# A helical minibinder against a Corynebacterium Nudix hydrolase

The starting design was a 63-residue minibinder with two helices set against a Nudix hydrolase domain-containing protein from Corynebacterium. All structures and binding effects described here were computed, and none was measured.

Target sequence: MPIPDFILKLRSKIGHDPLWLPAVTAVVIRDVPADAPLWAVPEVLMVRRVDNGEWTPVCGITEPGEEPHVTAVREVKEETGLDAKVEALLGVGAVGPVTYGNGDVSSYMDTAMRLSVVGDDVPVVGDDENSDVGWFSVARLPATNPRFRMVIADAVAQMKHPGGFRPRMGYTKRSR

Starting binder: MTKEEYLKEIYDQREKLIDAYKETIKNGGNSEEGKRILKAIIEKFALLQFEYDYWMEEFEAEQ

The two are predicted to dock like this:
């Protein structure tokens, strides 16, 4: 995703100084068919970053005035071409600071959500920020940041036991 | 869900996967299809272990 206009305006005033921004992690899950074998597992939508080759779920910055579930749907559409809907909140947590190649420093308050596809589930690379997109078995994820492994696991747990799932409060272990 | 409810569910799933593994071996586990199914079952066990670790941490946090 290209840098949002409001970020460009802020950067023109503050340079590389740290920003603290709202962000989302959109965990799009494709479940198994009802008649699938016992050993079938769901798949998660991932994109591959151009800058470092890392696979991640769809992530994005919430625009001013935008609700996080709206951000999640918009970012999935922009990055992958898929229409999706938010099924559940997975949790909230702090991310960063992240220093980018151009020297910018940002930290995030992340809202992680599980989404499902509406209609066609064949993704395309939707912007210049990603080099690839695909569905991956949740049991055989590509190399990815431990936080992303954690939120993908949360999505599977939530999907299997929606009434018993409690959204995660913070990404640091033993956050009581 | 309670810890007891979750444990019953995960043990039931593990038992069914064990049975499926044994049946696959019995019905030609060295065939290409058999090898593929055995590998998928092993991968499902790994996923169940990951889910187990998640829920045990959650149950400990709730006390």

The binder's L17, A20, I37, A40, I41 and K44 surrounded W39 in a target loop. Farther along helix 2, binder L47 lay against target V41 and V138, while E43 and E51 formed salt bridges with target R140 and K160. Binder F50, Y54 and W55 covered the target helix bearing A153 and A157.

Replacements were always made in the binder, and each trial was compared with the template, the best design up to that point.

## Trial 1: E57N

E57N improved predicted binding. The helix 2 glutamate had only grazed target K173 and R174, and the neutral asparagine made no lasting contact. Binder Y6 and Y54 gained packing on target H161 and A153, respectively, while the E9 hydrogen bond and E51 salt bridge disappeared. Any benefit was probably indirect. This design became the template.

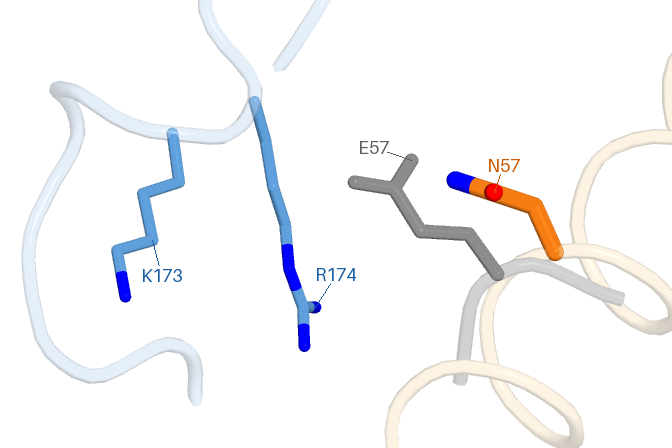
E57N near target K173 and R174, with the old side chain gray, the new one orange and target residues blue. Throughout, dashed lines are the polar contacts of just the one model drawn; a bond that most other predictions lack is treated as absent in the text.

## Trial 2: F50M

Predicted affinity fell with F50M. The ring on helix 2 had rested on target A153, whereas methionine only brushed target V138. Despite new contacts elsewhere, binder Y54 also lost its packing on target A153 and its hydrogen bond to D154. A rigid ring may support this patch better than a flexible chain.

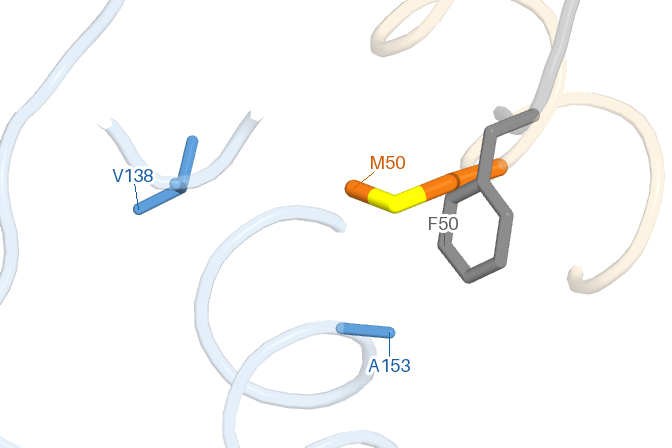
F50M with target V138 and A153.

## Trial 3: K16V

K16V sharply reduced predicted binding. The helix 1 lysine had lain against target L38, and the variant could not be placed on the target with confidence. Valine is shorter and less favorable in helices, but without a reliable complex the cause stayed uncertain.

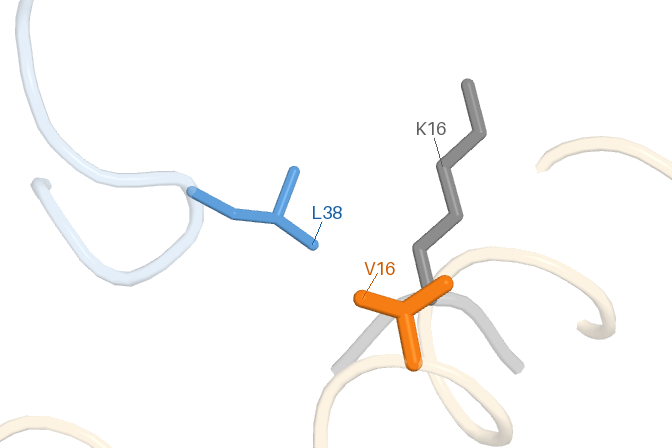
K16V beside target L38.

## Trial 4: K16N and L47P

With K16N and L47P together, predicted affinity dropped steeply. The original residues had touched target L38 and the V41/V138 patch, respectively, and no dependable binding arrangement emerged without them. Proline could disrupt helix 2, although losing the lysine might have been enough.

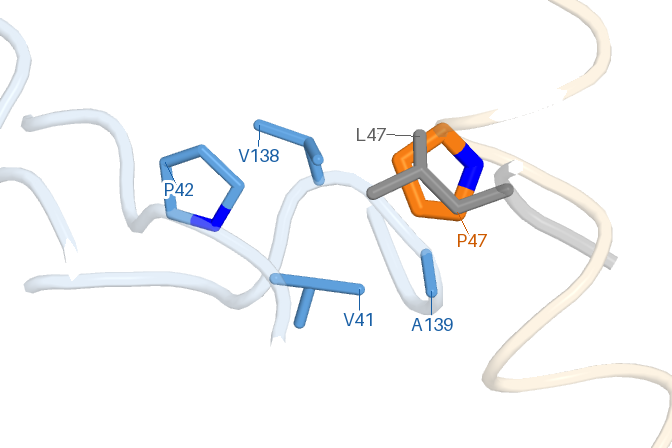
L47P with target V41, P42, V138 and A139.

## Trial 5: I41D and K44H

Predicted binding was greatly reduced by I41D with K44H, and the complex could not be modelled confidently. Both original helix 2 residues had packed against target W39, and the lysine had also hydrogen-bonded to the backbone of target L38 and A40. Aspartate is a poor partner for a tryptophan face, and histidine lacks lysine's reach, so either could have been responsible.

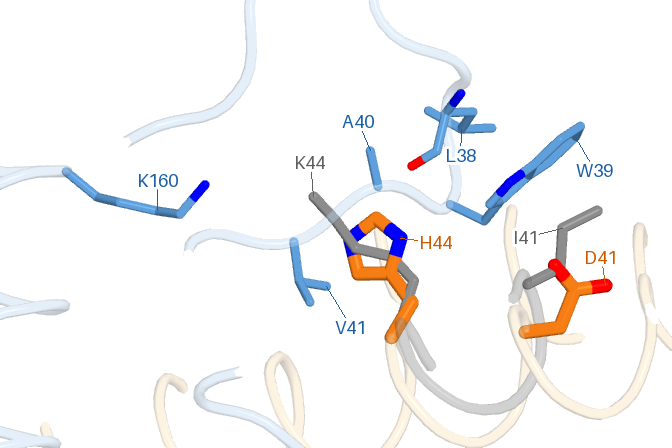
K44H and I41D with target L38, W39, A40, V41 and K160.

## Trial 6: M1F

M1F raised predicted affinity. The N-terminal methionine had scarcely reached target H161, while phenylalanine packed against both H161 and G164, plausibly because a flat ring covers that loop well. The binder's E9 hydrogen bond and E51 salt bridge also returned, although Y6 and W55 lost some packing. The replacement was carried forward.

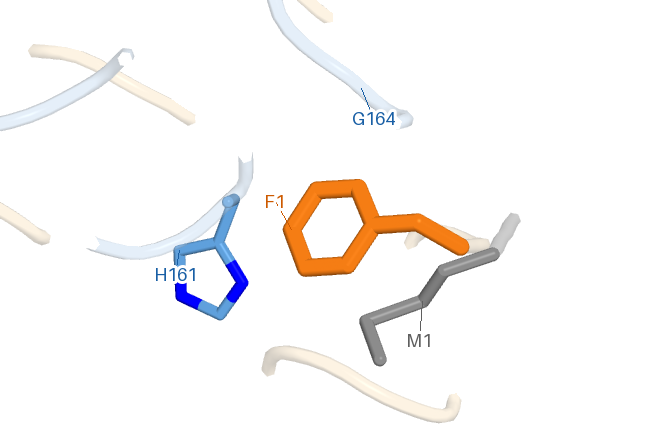
M1F against target H161 and G164.

## Trial 7: L47T

Predicted affinity fell a long way with L47T. Threonine kept the contact with target V41 but exchanged V138 for A139, and binder Y54 shifted from target A153 and D154 toward F165 and R166. A small polar side chain probably filled the space between the target's valines poorly.

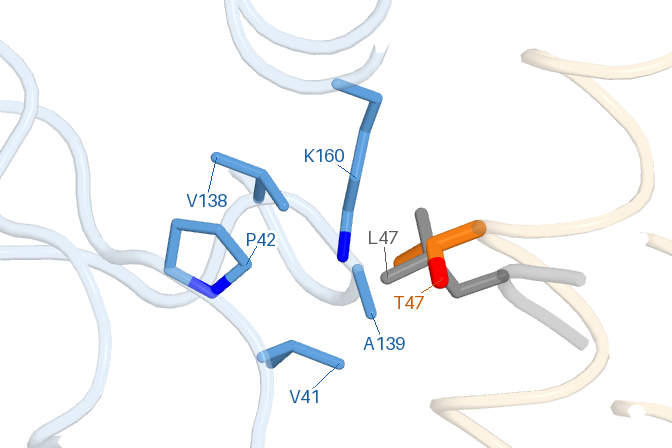
L47T among target V41, P42, V138, A139 and K160.

## Trial 8: Y6F and E62M

Together, Y6F and E62M improved predicted binding. Position 6 in helix 1 only grazed target H161 with either ring, and position 62 added a faint touch on target G164 to one on R166. Binder E43 gained a hydrogen bond to target S137 and packing on A139, and F50 moved from target A153 to A139. Neither replacement could be credited alone, and both entered the template.

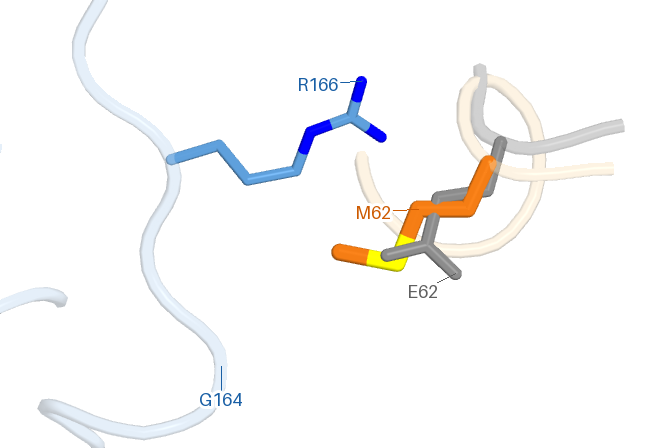
E62M near target G164 and R166.

## Trial 9: E9K and A40E

The pairing of E9K and A40E reduced predicted binding. Lysine in helix 1 gave up the glutamate's hydrogen bond to target H161. The new glutamate in helix 2 kept the packing on target W39 and added a hydrogen bond to it, but binder E43 and F50 lost their recently gained contacts. Those losses may have outweighed the new bond.

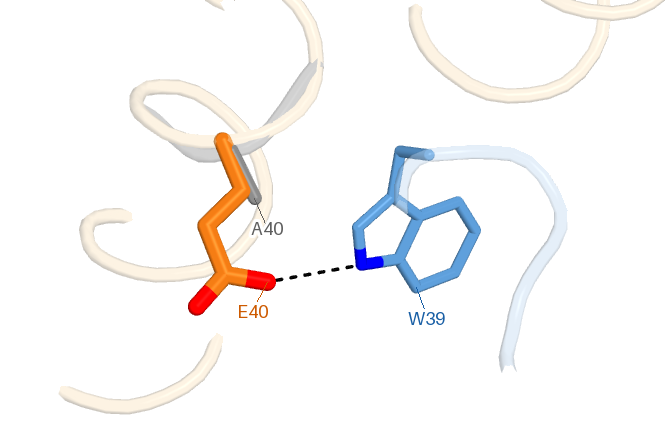
A40E beside target W39.

## Trial 10: F1M

Restoring methionine with F1M lowered predicted affinity. It still packed on target H161 but no longer on G164, and binder E51 lost its packing on target K160. This supported the value of a ring at the N-terminus.

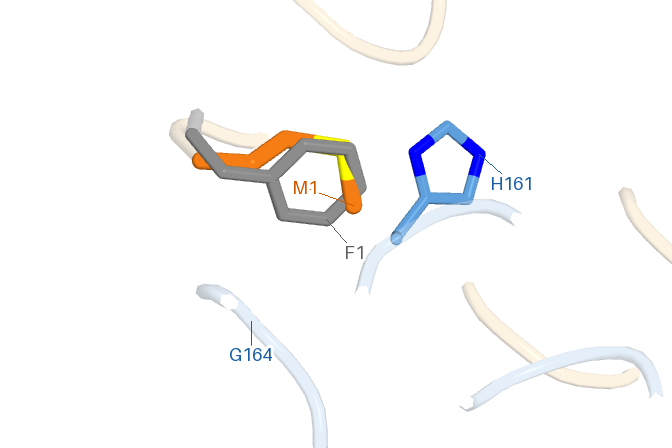
F1M with target H161 and G164.

## Trial 11: L47F

L47F left predicted binding essentially unchanged, and leucine stayed. The ring retained target V41 and V138 and also reached P42 and V156, while binder F50 shifted and E51 lost its packing on target K160. The site apparently accepted either large hydrophobic residue, with no reward for extra contact.

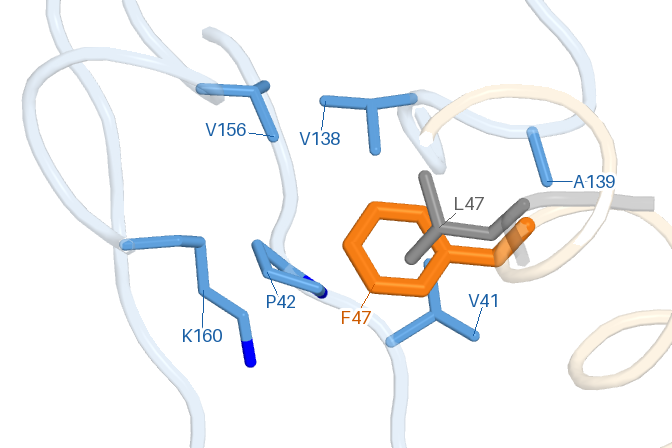
L47F among target V41, P42, V138, A139, V156 and K160.

## Trial 12: E51L

Predicted binding was reduced by E51L. Leucine packed on target K160 as glutamate had, but could not form the salt bridge, and binder L47 lost touch with target V138. An acid seemed to suit this spot, although trial 1 had shown that a design could advance without the bridge.

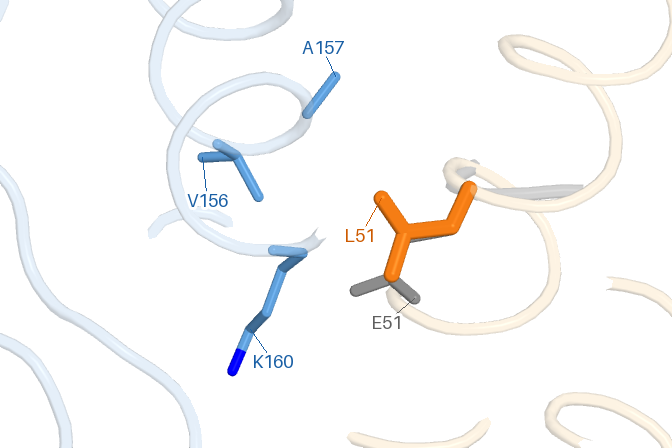
E51L with target V156, A157 and K160.

## Trial 13: N30D and E32P

Predicted affinity held about level with N30D and E32P, which were not retained. These positions, in the connecting loop and at the start of helix 2, had no persistent target contact before or after. Proline is often tolerated in a helix's first turn.

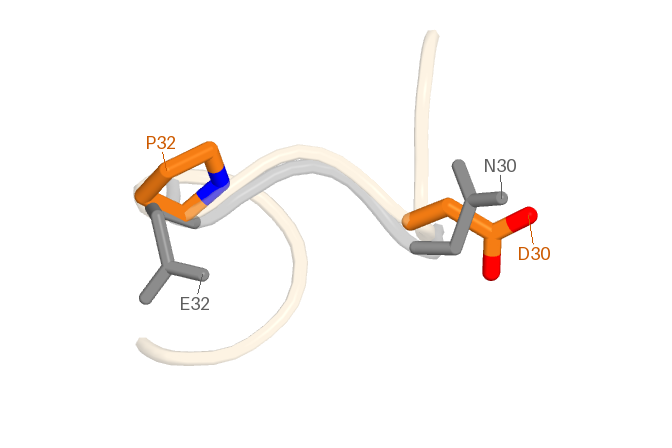
N30D and E32P, with no target residue near enough to draw.

## Trial 14: E9H and E43D

E9H combined with E43D lowered predicted affinity. Histidine lost the hydrogen bond to target H161. The shorter aspartate kept the salt bridge with target R140 but not the hydrogen bond to S137, and binder E51 lost its bridge to target K160. The damage could not be assigned to one replacement.

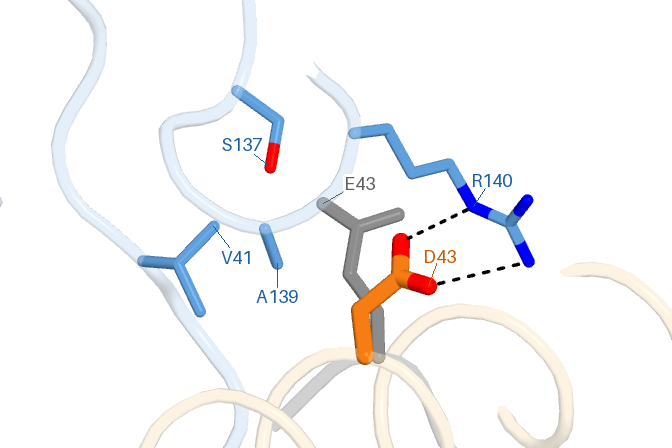
E43D with target V41, S137, A139 and R140.

## Trial 15: F1S and K44R

A large fall in predicted affinity followed F1S with K44R. Serine abandoned the packing on target H161 and G164. Arginine still lay against target W39 and V41, but lacked lysine's hydrogen bond to the target A40 backbone. Both losses were plausible causes, so preserving the charge at position 44 was not shown to be sufficient.

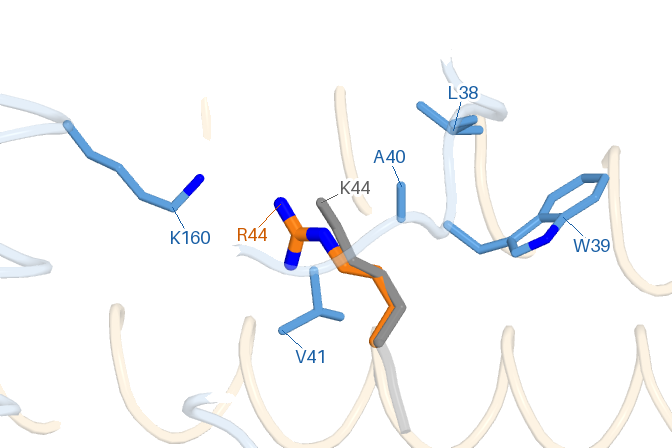
K44R with target L38, W39, A40, V41 and K160.

## Trial 16: A40G and L47F

Predicted binding was about the same with A40G and L47F, so the template stood. Glycine lost most of alanine's contact with target W39, and phenylalanine again extended to target P42 and V156. Since L47F alone had been neutral, the alanine's methyl group appeared to matter little here.

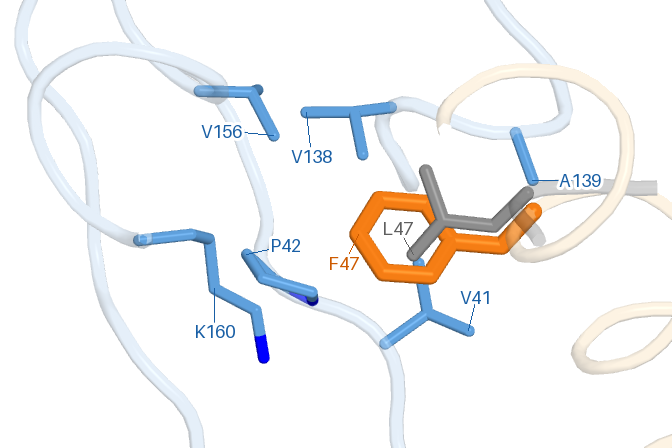
L47F with target V41, P42, V138, A139, V156 and K160.

## Trial 17: E43G

E43G reduced predicted binding. Glycine removed the hydrogen bond to target S137 and the salt bridge with R140, leaving only slight contact with A139. The loss probably reflected those polar interactions, though glycine can also loosen a helix.

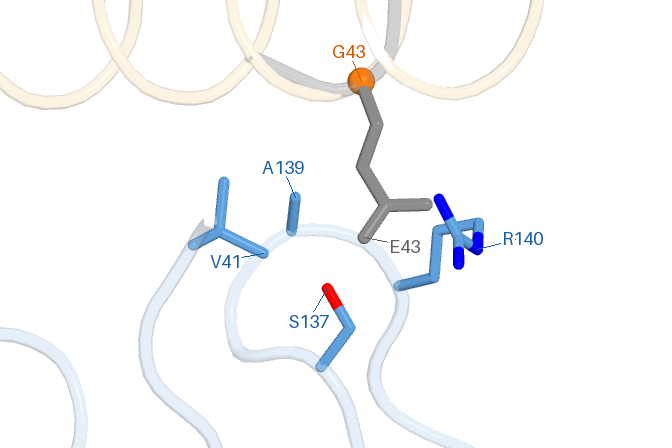
E43G near target V41, S137, A139 and R140.

## Trial 18: N30D

On its own, N30D left predicted affinity much as it was and was not adopted. Neither loop residue engaged the target steadily, so the added charge had no evident partner there.

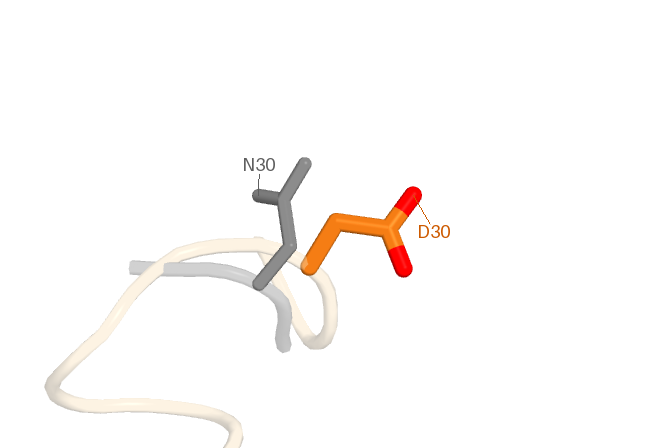
N30D, with no target residue within drawing range.

## Trial 19: E43L and Y54F

Predicted binding was strongly reduced by E43L with Y54F. Leucine lost the polar links to target S137 and R140. Phenylalanine, lacking a hydroxyl, lost the hydrogen bond to target D154 and the packing on A153 and D154, settling against A157 and F165. Polar anchoring was removed at both sites, and their shares could not be separated.

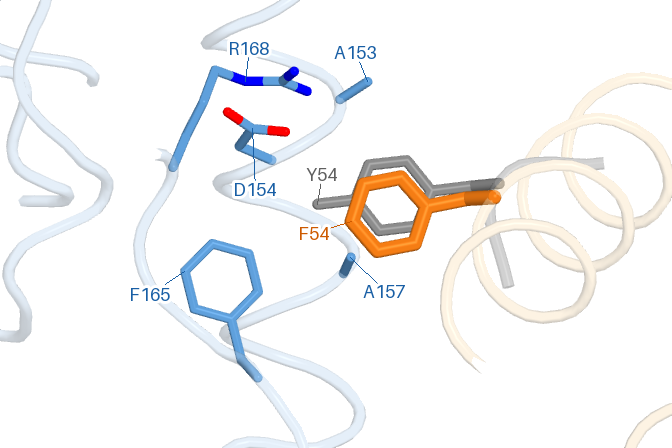
Y54F with target A153, D154, A157, F165 and R168.

## The resulting design

The best design came from trial 8 and carried M1F, Y6F, E57N and E62M. Its predicted binding was greatly improved over the start, and its interface was modelled with confidence.

Final binder: FTKEEFLKEIYDQREKLIDAYKETIKNGGNSEEGKRILKAIIEKFALLQFEYDYWMNEFEAMQ

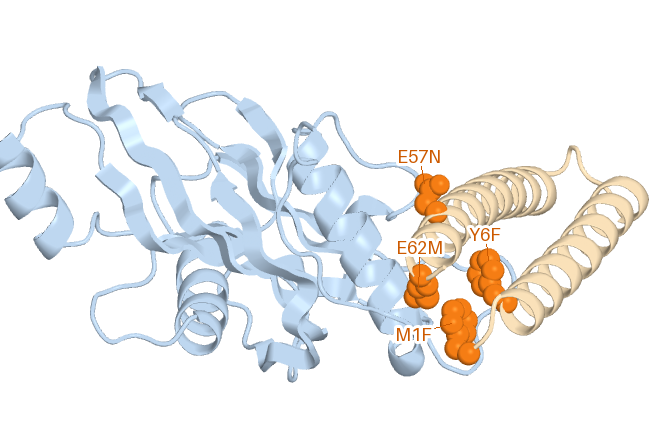
The final complex, with the target pale blue, the binder pale orange and side chains that differ from the start as orange spheres.

## What the predictions favor

The predictions favored keeping the binder's nonpolar cradle of L17, A20, I37 and I41 around target W39, with K16 against target L38 and K44 reaching the loop's backbone. Of these, only K16 was changed alone. Binder position 47 needed a large hydrophobic side chain, leucine or phenylalanine, for target V41 and V138. Phenylalanine was preferred to methionine at positions 1 and 50, and W55, never varied, covered target A157 and the H161 to F165 loop.

The favored polar residues on the binder were E43 for target S137 and R140, and E51 for target K160. Binder E9 and Y54, hydrogen-bonded to target H161 and D154, also looked worth keeping, although they were changed only alongside other positions.

The changes to avoid were valine at binder position 16, a small polar residue or proline at 47, and removal of the acids at 43 and 51. The improvements in predicted affinity all came from the edges of the interface, with its central residues left intact.